The target is a DUF6465 family protein from Anaerostipes.

Target sequence (residues cited without a prefix): YKEKISSGKYFHNVLCLSEAKGMDINMKIYTEVQFQSHNVLVADVEKTVKEDIKSKGVKLNSLSSLEIYYQPENLSVFYVAKAKDGTSISNDEPLSIE

Starting antibody Fv (heavy chain H:, light chain L:, each numbered sequentially): VH: QVQLVQSGAEVKKPGSSVKVSCKASGGSIKFQAISWVRQAPGQGLEWMGWIYLILDTTNYAQKFQGRVIITADESSNTAYMELNSLKSEDTAVYYCAKISLYIITPSGGLESGYFTIWGQGTMVTVSS VL: DIVLTQTPLSLPVSLGDQASISCRSSQSLVSSYGGTALHWYLQKPGQSPKLLIYKASNRFSGVPDRFSGSGSGTDFTLKISRVEAEDLGVYFCSQSLANSPTTFGAGTKLELK

Predicted starting complex, target first:
């Protein structure tokens, strides 16, 4: 989100946001799902999904949304990605984390 | 591994309706795309339509549009196919099948729409 | 709709024979997402169909290596290098091209002479 800055400098709030780089939160966030004896980083789940999407010849920048469903009891992942053109991409077999 | 078990055989009169169930085990139906295919006695296979519950999406073959209703219920882990206004030509074995589903086009086309697991079939006989 | 024409409709064999079944499509089955949208199923008497070959040449899990699929575009072949008794039944080809409804060939009955 961000804008004109410019002359118009539409910095509202923005991006200066970008430049708001200094306003970017430099904090790195690690989210881990802990279930019984299995601890899985959300970032690793996301990486696994992104790799599966790429393996199907789909460019990540063509997507408008990605929904990820992680089942910790099975260490299994399902996803639904929607492309900007209305195409849906999903996996019919679970992806394994590990 | 997913397994599909269908409801028992039915005998119906012309003009009535039939609803066949397809219960999944070994995996949640929420993440499965389920197709329905029928086979009249001594005949080949005819695709009827599919449902993919996680997308809340159904697609019907043109021939059955308006007569078939395909649904799924996550809580019972069961898919259903209802065929209305039955005719003698609807006498067939009805199968549910899990499809391999990677890409669904905006028009509802299925890339890799091959059927990996089939139910045992449900005979529906339509006679007066 | 895409028409799949199978030949022969009946194929009598002796056990141990090589068998070859043809499927011809009314239009190209080359997918815009790569690969070939043609699949093979076997239906044994009294059973539901089972997947043998997907995307023209890929054997499904558990399918013996005596089964092989080949072809591209519109002409496809399923071969069985040495027919066994468990291979008897009806073989169907099917297409899953993304912008067309799924269709099946009429079937080829593999039966003993």
């Amino acid at each position: 989100y961000k804008e004109k800055i410019s002359s118009g400098k539409y910095f509202h709030n923005v991006l200066c946001l970008s430049e708001a780089k200094g306003m970017d939160i430099n904090m790195k966030i690690y989210t881990e799902v802990q279930f019984q004896s299995h601890n899985v980083l959300v970032a690793d789940v996301e990486k696994t999904v992104k790799e599966d999407i790429k393996s199907k010849g789909v460019k990540l920048n063509s997507l408008s949304s990605l929904e990820i469903y992680y089942q910790p009891e099975n260490l299994s992942v399902f996803y639904v990605a929607k492309a900007k053109d209305g195409t849906s991409i999903s996996n019919d077999e679970p992806l394994s984390i590990e | 591994q997913v397994q599909l078990v269908q409801s028992g055989a039915e005998v119906k009169k012309p003009g009535s309706s039939v609803k066949v169930s397809c219960k999944a085990s070994g995996g949640s139906i929420k993440f499965q795309a389920i197709s329905w295919v029928r086979q009249a006695p001594g005949q080949g296979l005819e695709w009827m339509g599919w449902i993919y519950l996680i997308l809340d999406t159904t697609n019907y073959a043109q021939k059955f549009q308006g007569r078939v209703i395909i649904t799924a219920d996550e809580s019972s882990n069961t898919a259903y196919m209802e065929l209305n206004s039955l005719k003698s030509e609807d006498t067939a074995v009805y199968y549910c099948a899990k499809i391999s589903l990677y890409i669904i086009t905006p028009s509802g086309g299925l890339e890799s729409g091959y059927f990996t697991i089939w139910g045992q079939g449900t005979m529906v006989t339509v006679s007066s | 709709d895409i028409v799949l024409t199978q030949t022969p409709l009946s194929l009598p064999v002796s056990l141990g024979d090589q068998a070859s079944i043809s499927c011809r499509s009314s239009q190209s089955l080359v997918s815009s997402y790569g690969g070939t949208a043609l699949h093979w199923y076997l239906q044994k008497p009294g059973q539901s169909p089972k997947l043998l070959i997907y995307k023209a040449s890929n054997r499904f899990s558990g399918v013996p290596d005596r089964f092989s699929g080949s072809g591209s575009g519109t002409d496809f072949t399923l071969k069985i290098s040495r027919v066994e008794a468990e291979d008897l039944g009806v073989y169907f080809c099917s297409q899953s091209l993304a912008n067309s409804p799924t269709t099946f060939g009429a079937g080829t009955k593999l039966e003993l002479k």

Every structure and binding effect described here is computed, and none is measured.

## Candidate 1

Problem: Would F to L at position H:31, L to I at H:101 and P to N at H:106 hurt how this binder sticks to the target?

Solution: Yes, they are predicted to hurt badly. In the starting design, H:F31 rests against target residues Y69 and F78, the H:L101 backbone hydrogen-bonds to S90, and H:P106 lies on G86. The candidate cannot be placed reliably, so no single change can be blamed. The starting design remains the incumbent, the best so far.

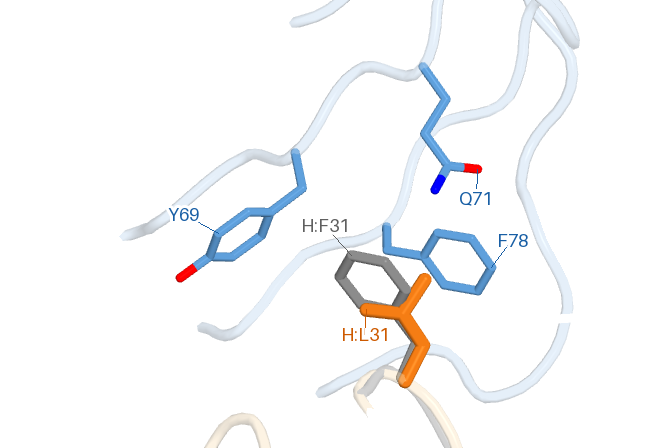
F to L at H:31 is overlaid on the incumbent's pose near Y69, Q71 and F78, with the old side chain gray, the new orange and target residues blue. Throughout, dashed lines are the polar contacts of just the one model drawn; the text follows the consensus of the predictions, so the two can differ.

## Candidate 2

Problem: Verdict on I to T at position H:54, S to G at H:100 and I to L at H:103?

Solution: Strongly detrimental, by prediction. The incumbent sets H:I54 against Y69 and V80, bonds H:S100 to D92 and leans H:I103 on I89. No dependable complex emerges, perhaps because threonine covers a hydrophobic patch poorly or glycine slackens the CDR-H3 loop. The changes are dropped.

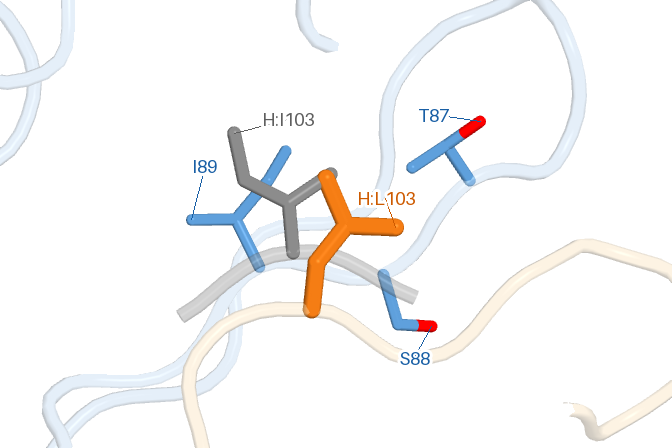
I to L at H:103 is shown beside T87, S88 and I89.

## Candidate 3

Problem: Is binding preserved, improved, or reduced following L to H at position H:101 and Y to S at H:102?

Solution: Improved, the prediction says. Leucine offers S90 a backbone hydrogen bond, whereas H:H101 bonds to S90 and reaches D92 with its backbone. Tyrosine's contacts with K56, S90 and D92 give way to a light touch of H:S102 on I89.

Packing shifts too, appearing at S88 and T87 while H:Y52 and H:I103 lose theirs. Compact polar residues may suit this polar stretch better. This becomes the incumbent.

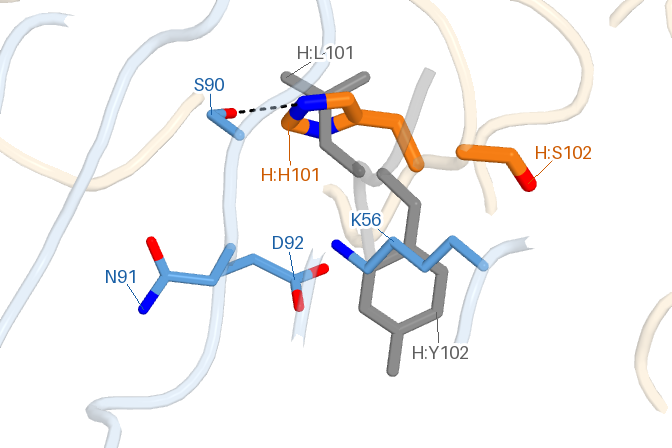
Y to S at H:102 and L to H at H:101 appear with K56, S90 and D92.

## Candidate 4

Problem: What do Y to G at position H:52, I to V at H:104 and T to I at L:102 do to the interaction?

Solution: They are predicted to tighten it. H:52 loses its hydrogen bond to S90, H:104 keeps its backbone bond to S88 but sheds its packing, and L:102 makes no lasting contact either way.

H:H101 gains bonds to S90 and D92, and H:S102 to K56, although H:K98 and H:S100 lose bonds to D92 and H:P106 leaves T87. Removing bulk may let the loop settle better. All three changes carry forward.

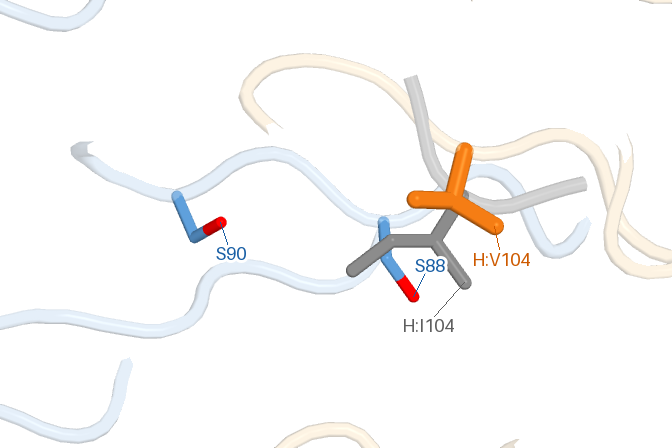
I to V at H:104 is shown with S88 and S90.

## Candidate 5

Problem: Would L to A at position H:55, H to R at H:101 and Y to F at H:114 hurt binding?

Solution: Yes, a large loss is predicted. Alanine gives up leucine's packing against V80 and only grazes S88. Arginine still bonds to S90 but lacks histidine's side-chain bond to D92, and H:114 loses its faint touch there. New packing of H:I103 against I89 apparently cannot compensate. The incumbent stays.

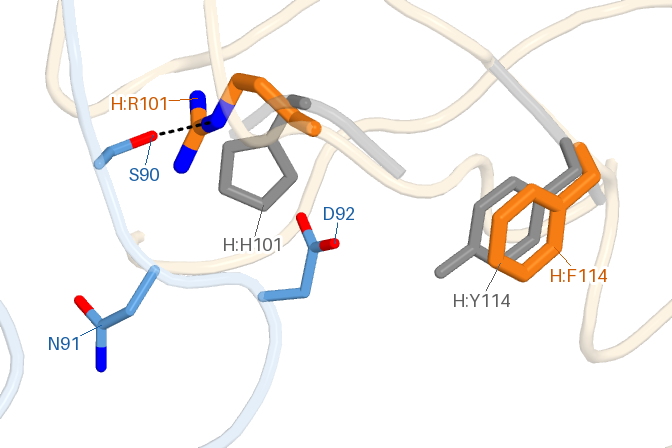
H to R at H:101 and Y to F at H:114 appear near S90, N91 and D92.

## Candidate 6

Problem: Verdict on F to D at position H:31 and P to T at H:106?

Solution: Predicted to be severely detrimental. In the incumbent, H:F31 nestles among Y10, Y69 and F78, and H:P106 meets G86. The candidate has no trustworthy placement and is discarded. Burying a carboxylate among aromatic rings is probably costly, and proline may help shape the loop.

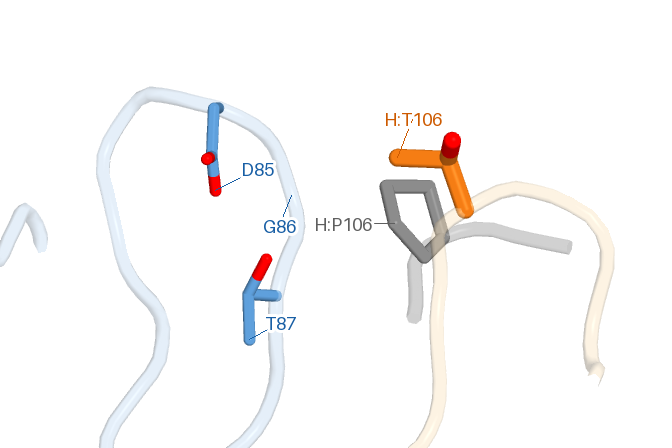
P to T at H:106 is overlaid on the incumbent's pose by D85, G86 and T87.

## Candidate 7

Problem: Is binding preserved, improved, or reduced following F to Y at position H:31, S to N at H:100 and V to L at H:104?

Solution: Greatly reduced, as computed. The original residues respectively meet the aromatic patch, brush D92 and pair with the S88 backbone. Each replacement is larger, so crowding is possible, but there is no reliable structure to confirm it. The incumbent holds.

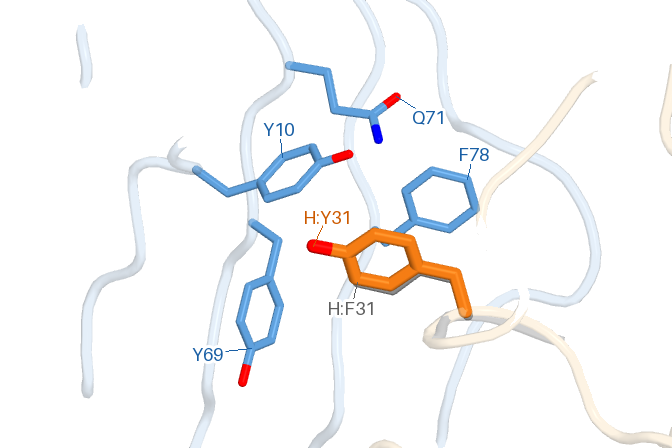
F to Y at H:31 is superimposed on the incumbent's pose among Y10, Y69 and F78.

## Candidate 8

Problem: What do F to Y at position H:31 and V to K at H:104 do to the interaction?

Solution: They are expected to loosen it sharply. The incumbent's aromatic packing and S88 backbone bond give way to an uncertain arrangement. Tyrosine's hydroxyl may fit poorly among the rings, or lysine may support strand pairing less well than valine. Neither change is kept.

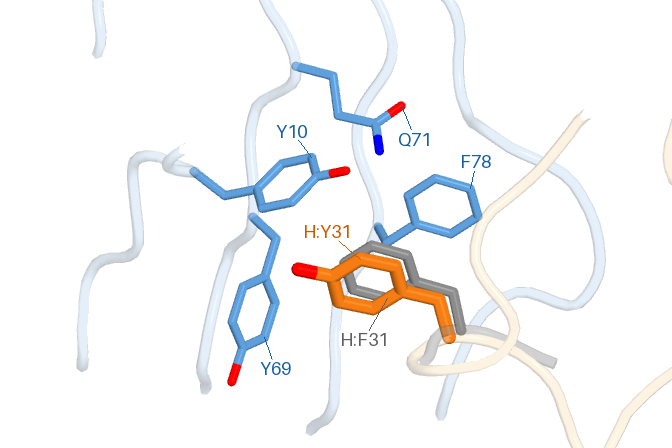
F to Y at H:31 is laid onto the incumbent's pose beside Y10, Y69, Q71 and F78.

## Candidate 9

Problem: Would F to K at position H:31, V to L at H:104 and Y to F at L:33 hurt binding?

Solution: Yes, they are predicted to hurt considerably, and the incumbent stands. No convincing complex is found. H:V104 bonds through its backbone and L:Y33 only skims K56 and T87, so the likeliest cost is trading the well-packed H:F31 ring for a flexible, charged chain.

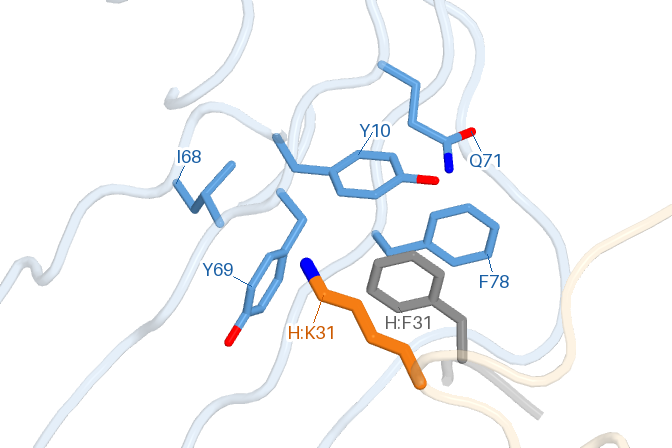
F to K at H:31 is overlaid on the incumbent's pose near Y10, Y69 and F78.

## Candidate 10

Problem: Verdict on S to G at position H:102 and V to M at H:104?

Solution: Roughly neutral, by prediction. Glycine loses serine's side-chain bonds to K56 and S90 but keeps the backbone bonds to S90 and D92. Methionine retains the S88 backbone bond and adds packing there, while H:K98 regains a bond to D92. Gains and losses may cancel, and the incumbent is retained.

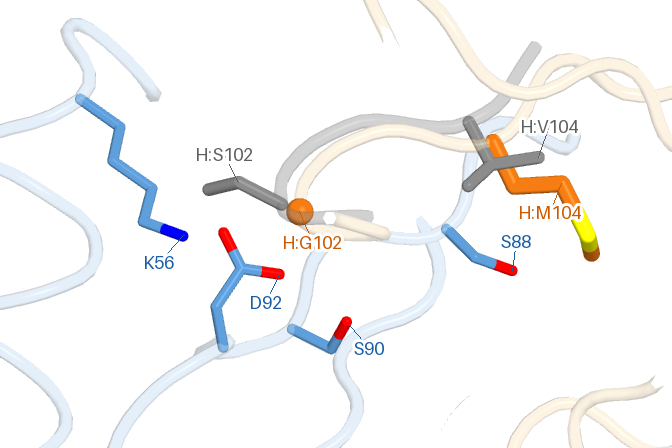
S to G at H:102 and V to M at H:104 appear with K56, S88, S90 and D92.

## Candidate 11

Problem: Is binding preserved, improved, or reduced following S to G at position H:102, V to L at H:104 and Y to L at L:33?

Solution: Reduced, in the prediction. Glycine now keeps only its backbone bond to S90, L:33 loses its light contacts, and H:L55 slips off V80. Gains, including packing at S88 and T87, seem insufficient to cover these losses. The changes are set aside.

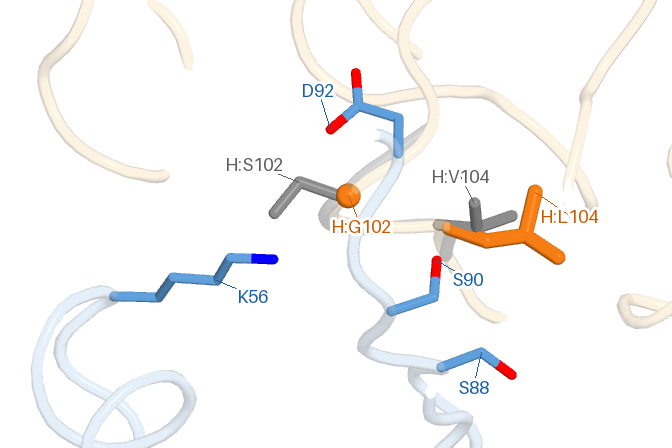
S to G at H:102 and V to L at H:104 appear with K56, S88, S90 and D92.

## Candidate 12

Problem: What do I to N at position H:103 and V to Q at H:104 do to the interaction?

Solution: They loosen the modelled interaction drastically. Beforehand, H:I103 brushes T87 and S88, and H:V104 pairs with the S88 backbone. Afterward, the placement is unresolved. Two polar amides may be poorer at holding this segment extended along the target's strand. The incumbent remains.

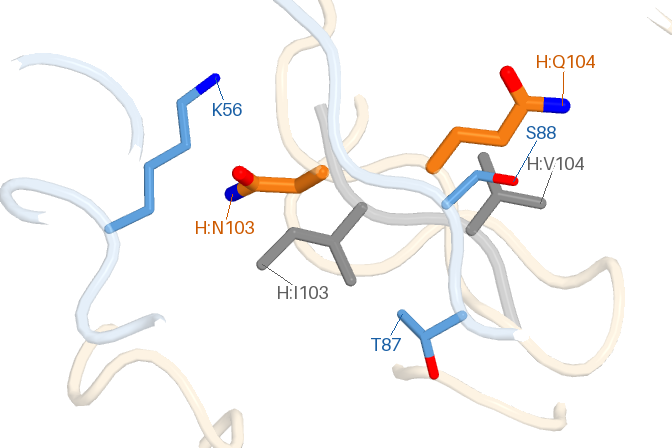
I to N at H:103 and V to Q at H:104 are overlaid on the incumbent's pose near K56, T87 and S88.

## Candidate 13

Problem: Would S to Y at position H:28, F to H at H:31 and I to M at H:103 hurt binding?

Solution: Yes, a steep decline is predicted, so none is adopted. Yet the previously idle H:28 now meets Q71 and bonds to E73, and methionine settles against I89. Histidine keeps Y69 and F78 but loses Y10. The contacts do not readily explain the drop, though histidine's polarity may matter.

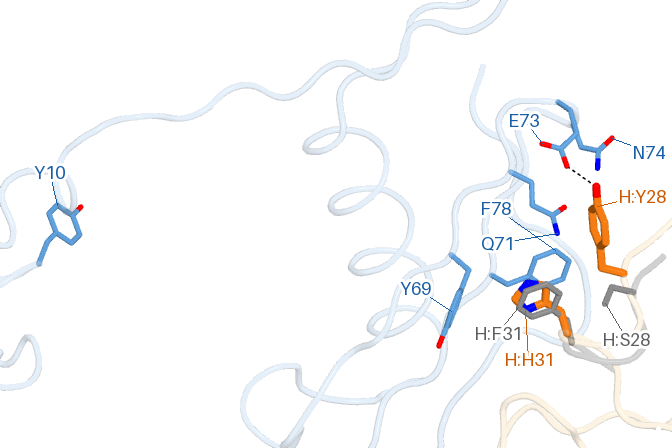
F to H at H:31 and S to Y at H:28 appear with Y69, Q71, E73 and F78.

## Candidate 14

Problem: Verdict on I to L at position H:54, I to T at H:99 and Y to W at L:33?

Solution: Predicted to be beneficial. Leucine preserves the packing against Y69 and V80, and H:99, formerly out of contact, just reaches D92. Tryptophan lies against T87, which tyrosine only grazes, and H:I103 regains I89. The broader ring may cover the strand better, although its contribution is not isolated. This becomes the incumbent.

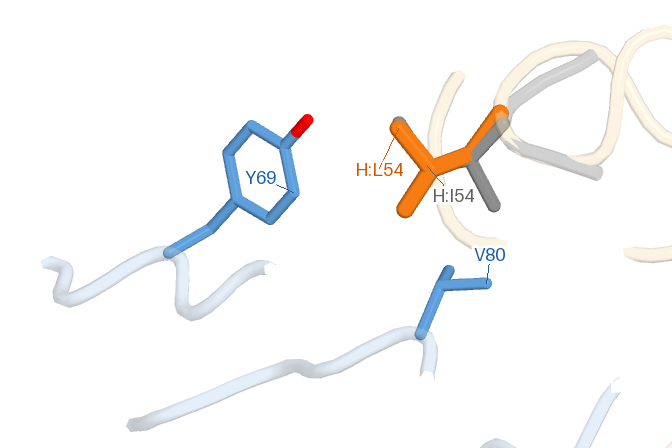
I to L at H:54 is shown with Y69 and V80.

## Candidate 15

Problem: Is binding preserved, improved, or reduced following L to M at position H:54, V to H at H:104 and W to N at L:33?

Solution: Heavily reduced, by computation. The outgoing residues engage Y69, V80, S88 and T87, while their replacements cannot be located with confidence. Asparagine probably cannot supply tryptophan's broad surface, and histidine may suit the paired strand poorly. The incumbent is unchanged.

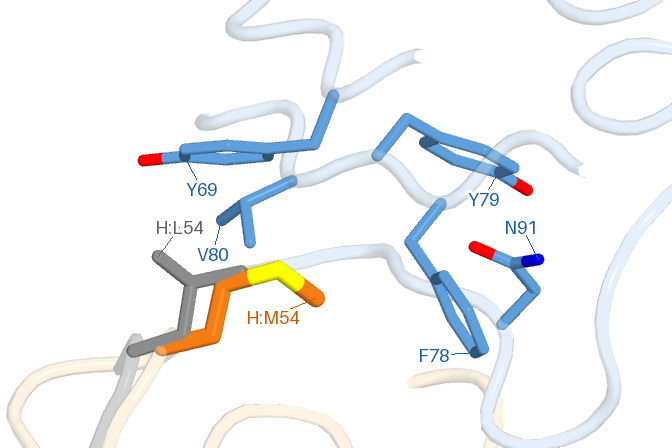
L to M at H:54 is shown near Y69, F78 and V80.

## Candidate 16

Problem: What do F to Y at position H:31 and L to Y at H:55 do to the interaction?

Solution: They are predicted to loosen it greatly. H:Y31 still meets Y69 and F78, but H:55 exchanges V80 for S88 and S90, and H:H101 switches a hydrogen bond from D92 to S90. Contact with serines may be a poor substitute for covering hydrophobic V80. Both changes are dropped.

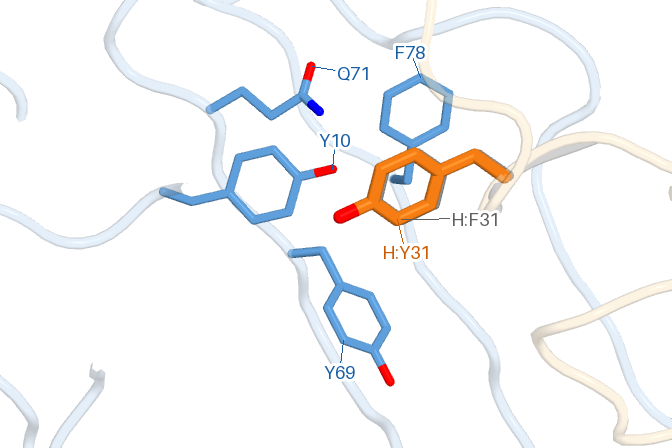
F to Y at H:31 is shown among Y10, Y69, Q71 and F78.

## Candidate 17

Problem: Would F to H at position H:31 and S to P at H:102 hurt binding?

Solution: Yes, severe harm is expected, and no credible complex emerges. H:S102 bonds to K56, S90 and D92, whereas proline has neither a hydroxyl nor a backbone NH and probably disrupts that network. Histidine may also weaken the packing against Y69 and F78. The incumbent stays.

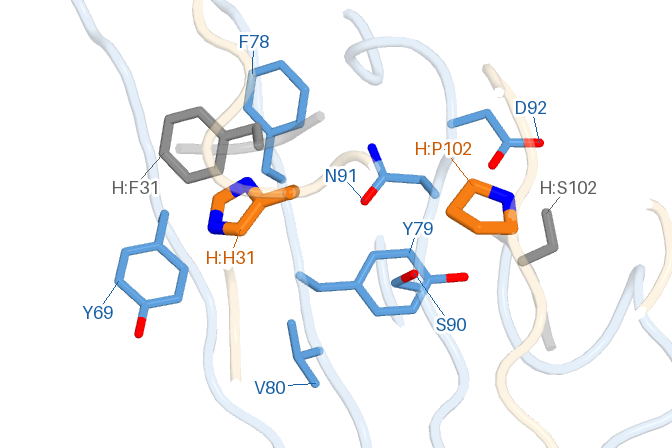
S to P at H:102 and F to H at H:31 are overlaid on the incumbent's pose with Y69, F78, S90 and D92.

## Candidate 18

Problem: Verdict on K to R at position H:30 and F to P at H:31?

Solution: Highly detrimental, the prediction says. Arginine skims Y69 just as lysine does, while proline keeps F78 but loses Y69. Removing the aromatic ring, and perhaps distorting CDR-H1, is the likelier cause. Neither change is kept.

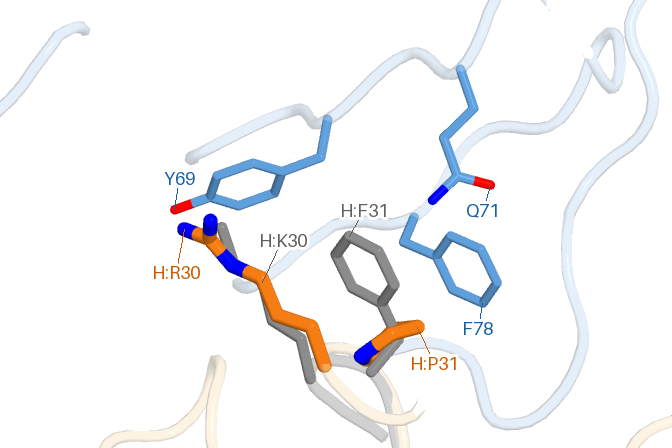
F to P at H:31 and K to R at H:30 appear with Y69, Q71 and F78.

## What the target wants

The best design overall is candidate 14, which inherits the changes of candidates 3 and 4. It has a confidently modelled interface and is predicted to bind far better than the start.

Final sequence: VH: QVQLVQSGAEVKKPGSSVKVSCKASGGSIKFQAISWVRQAPGQGLEWMGWIGLLLDTTNYAQKFQGRVIITADESSNTAYMELNSLKSEDTAVYYCAKTSHSIVTPSGGLESGYFTIWGQGTMVTVSS VL: DIVLTQTPLSLPVSLGDQASISCRSSQSLVSSWGGTALHWYLQKPGQSPKLLIYKASNRFSGVPDRFSGSGSGTDFTLKISRVEAEDLGVYFCSQSLANSPITFGAGTKLELK

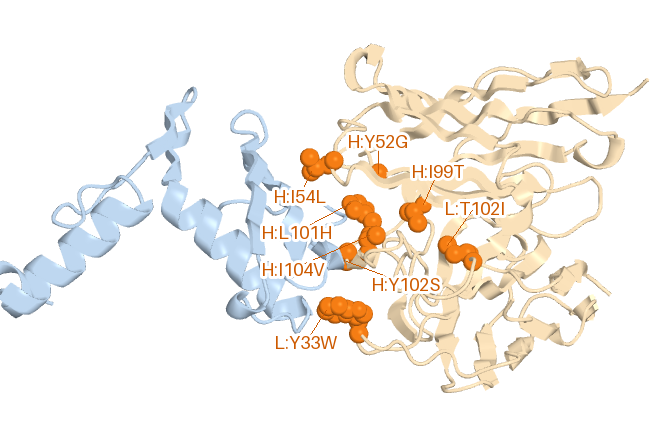
The whole final complex shows the target in pale blue, the binder in pale orange and side chains differing from the start as orange spheres.

The predictions favor hydrophobic cover for Y69, F78 and V80, supplied by phenylalanine at H:31 and leucines at H:54 and H:55. Every candidate replacing H:F31 fares far worse, even with tyrosine, although each also carries other changes.

Along the stretch from G86 to E93, they favor a CDR-H3 that pairs backbone to backbone with S88 and S90. Its polar end uses histidine at H:101 and serine at H:102 for hydrogen bonds around S90, D92 and nearby K56, with H:K98 forming a salt bridge to E93. Its nonpolar end uses isoleucine at H:103, valine or possibly methionine at H:104, and proline at H:106. Tryptophan at L:33 covers T87, and H:52 can do without a side chain.

The predictions argue against uncovering V80, placing polar or charged residues at H:103 or H:104, and putting arginine at H:101 or proline at H:102, though each warning rests on combined changes. They favor keeping the hydrophobic patch and backbone pairing intact over adding contacts at the rim.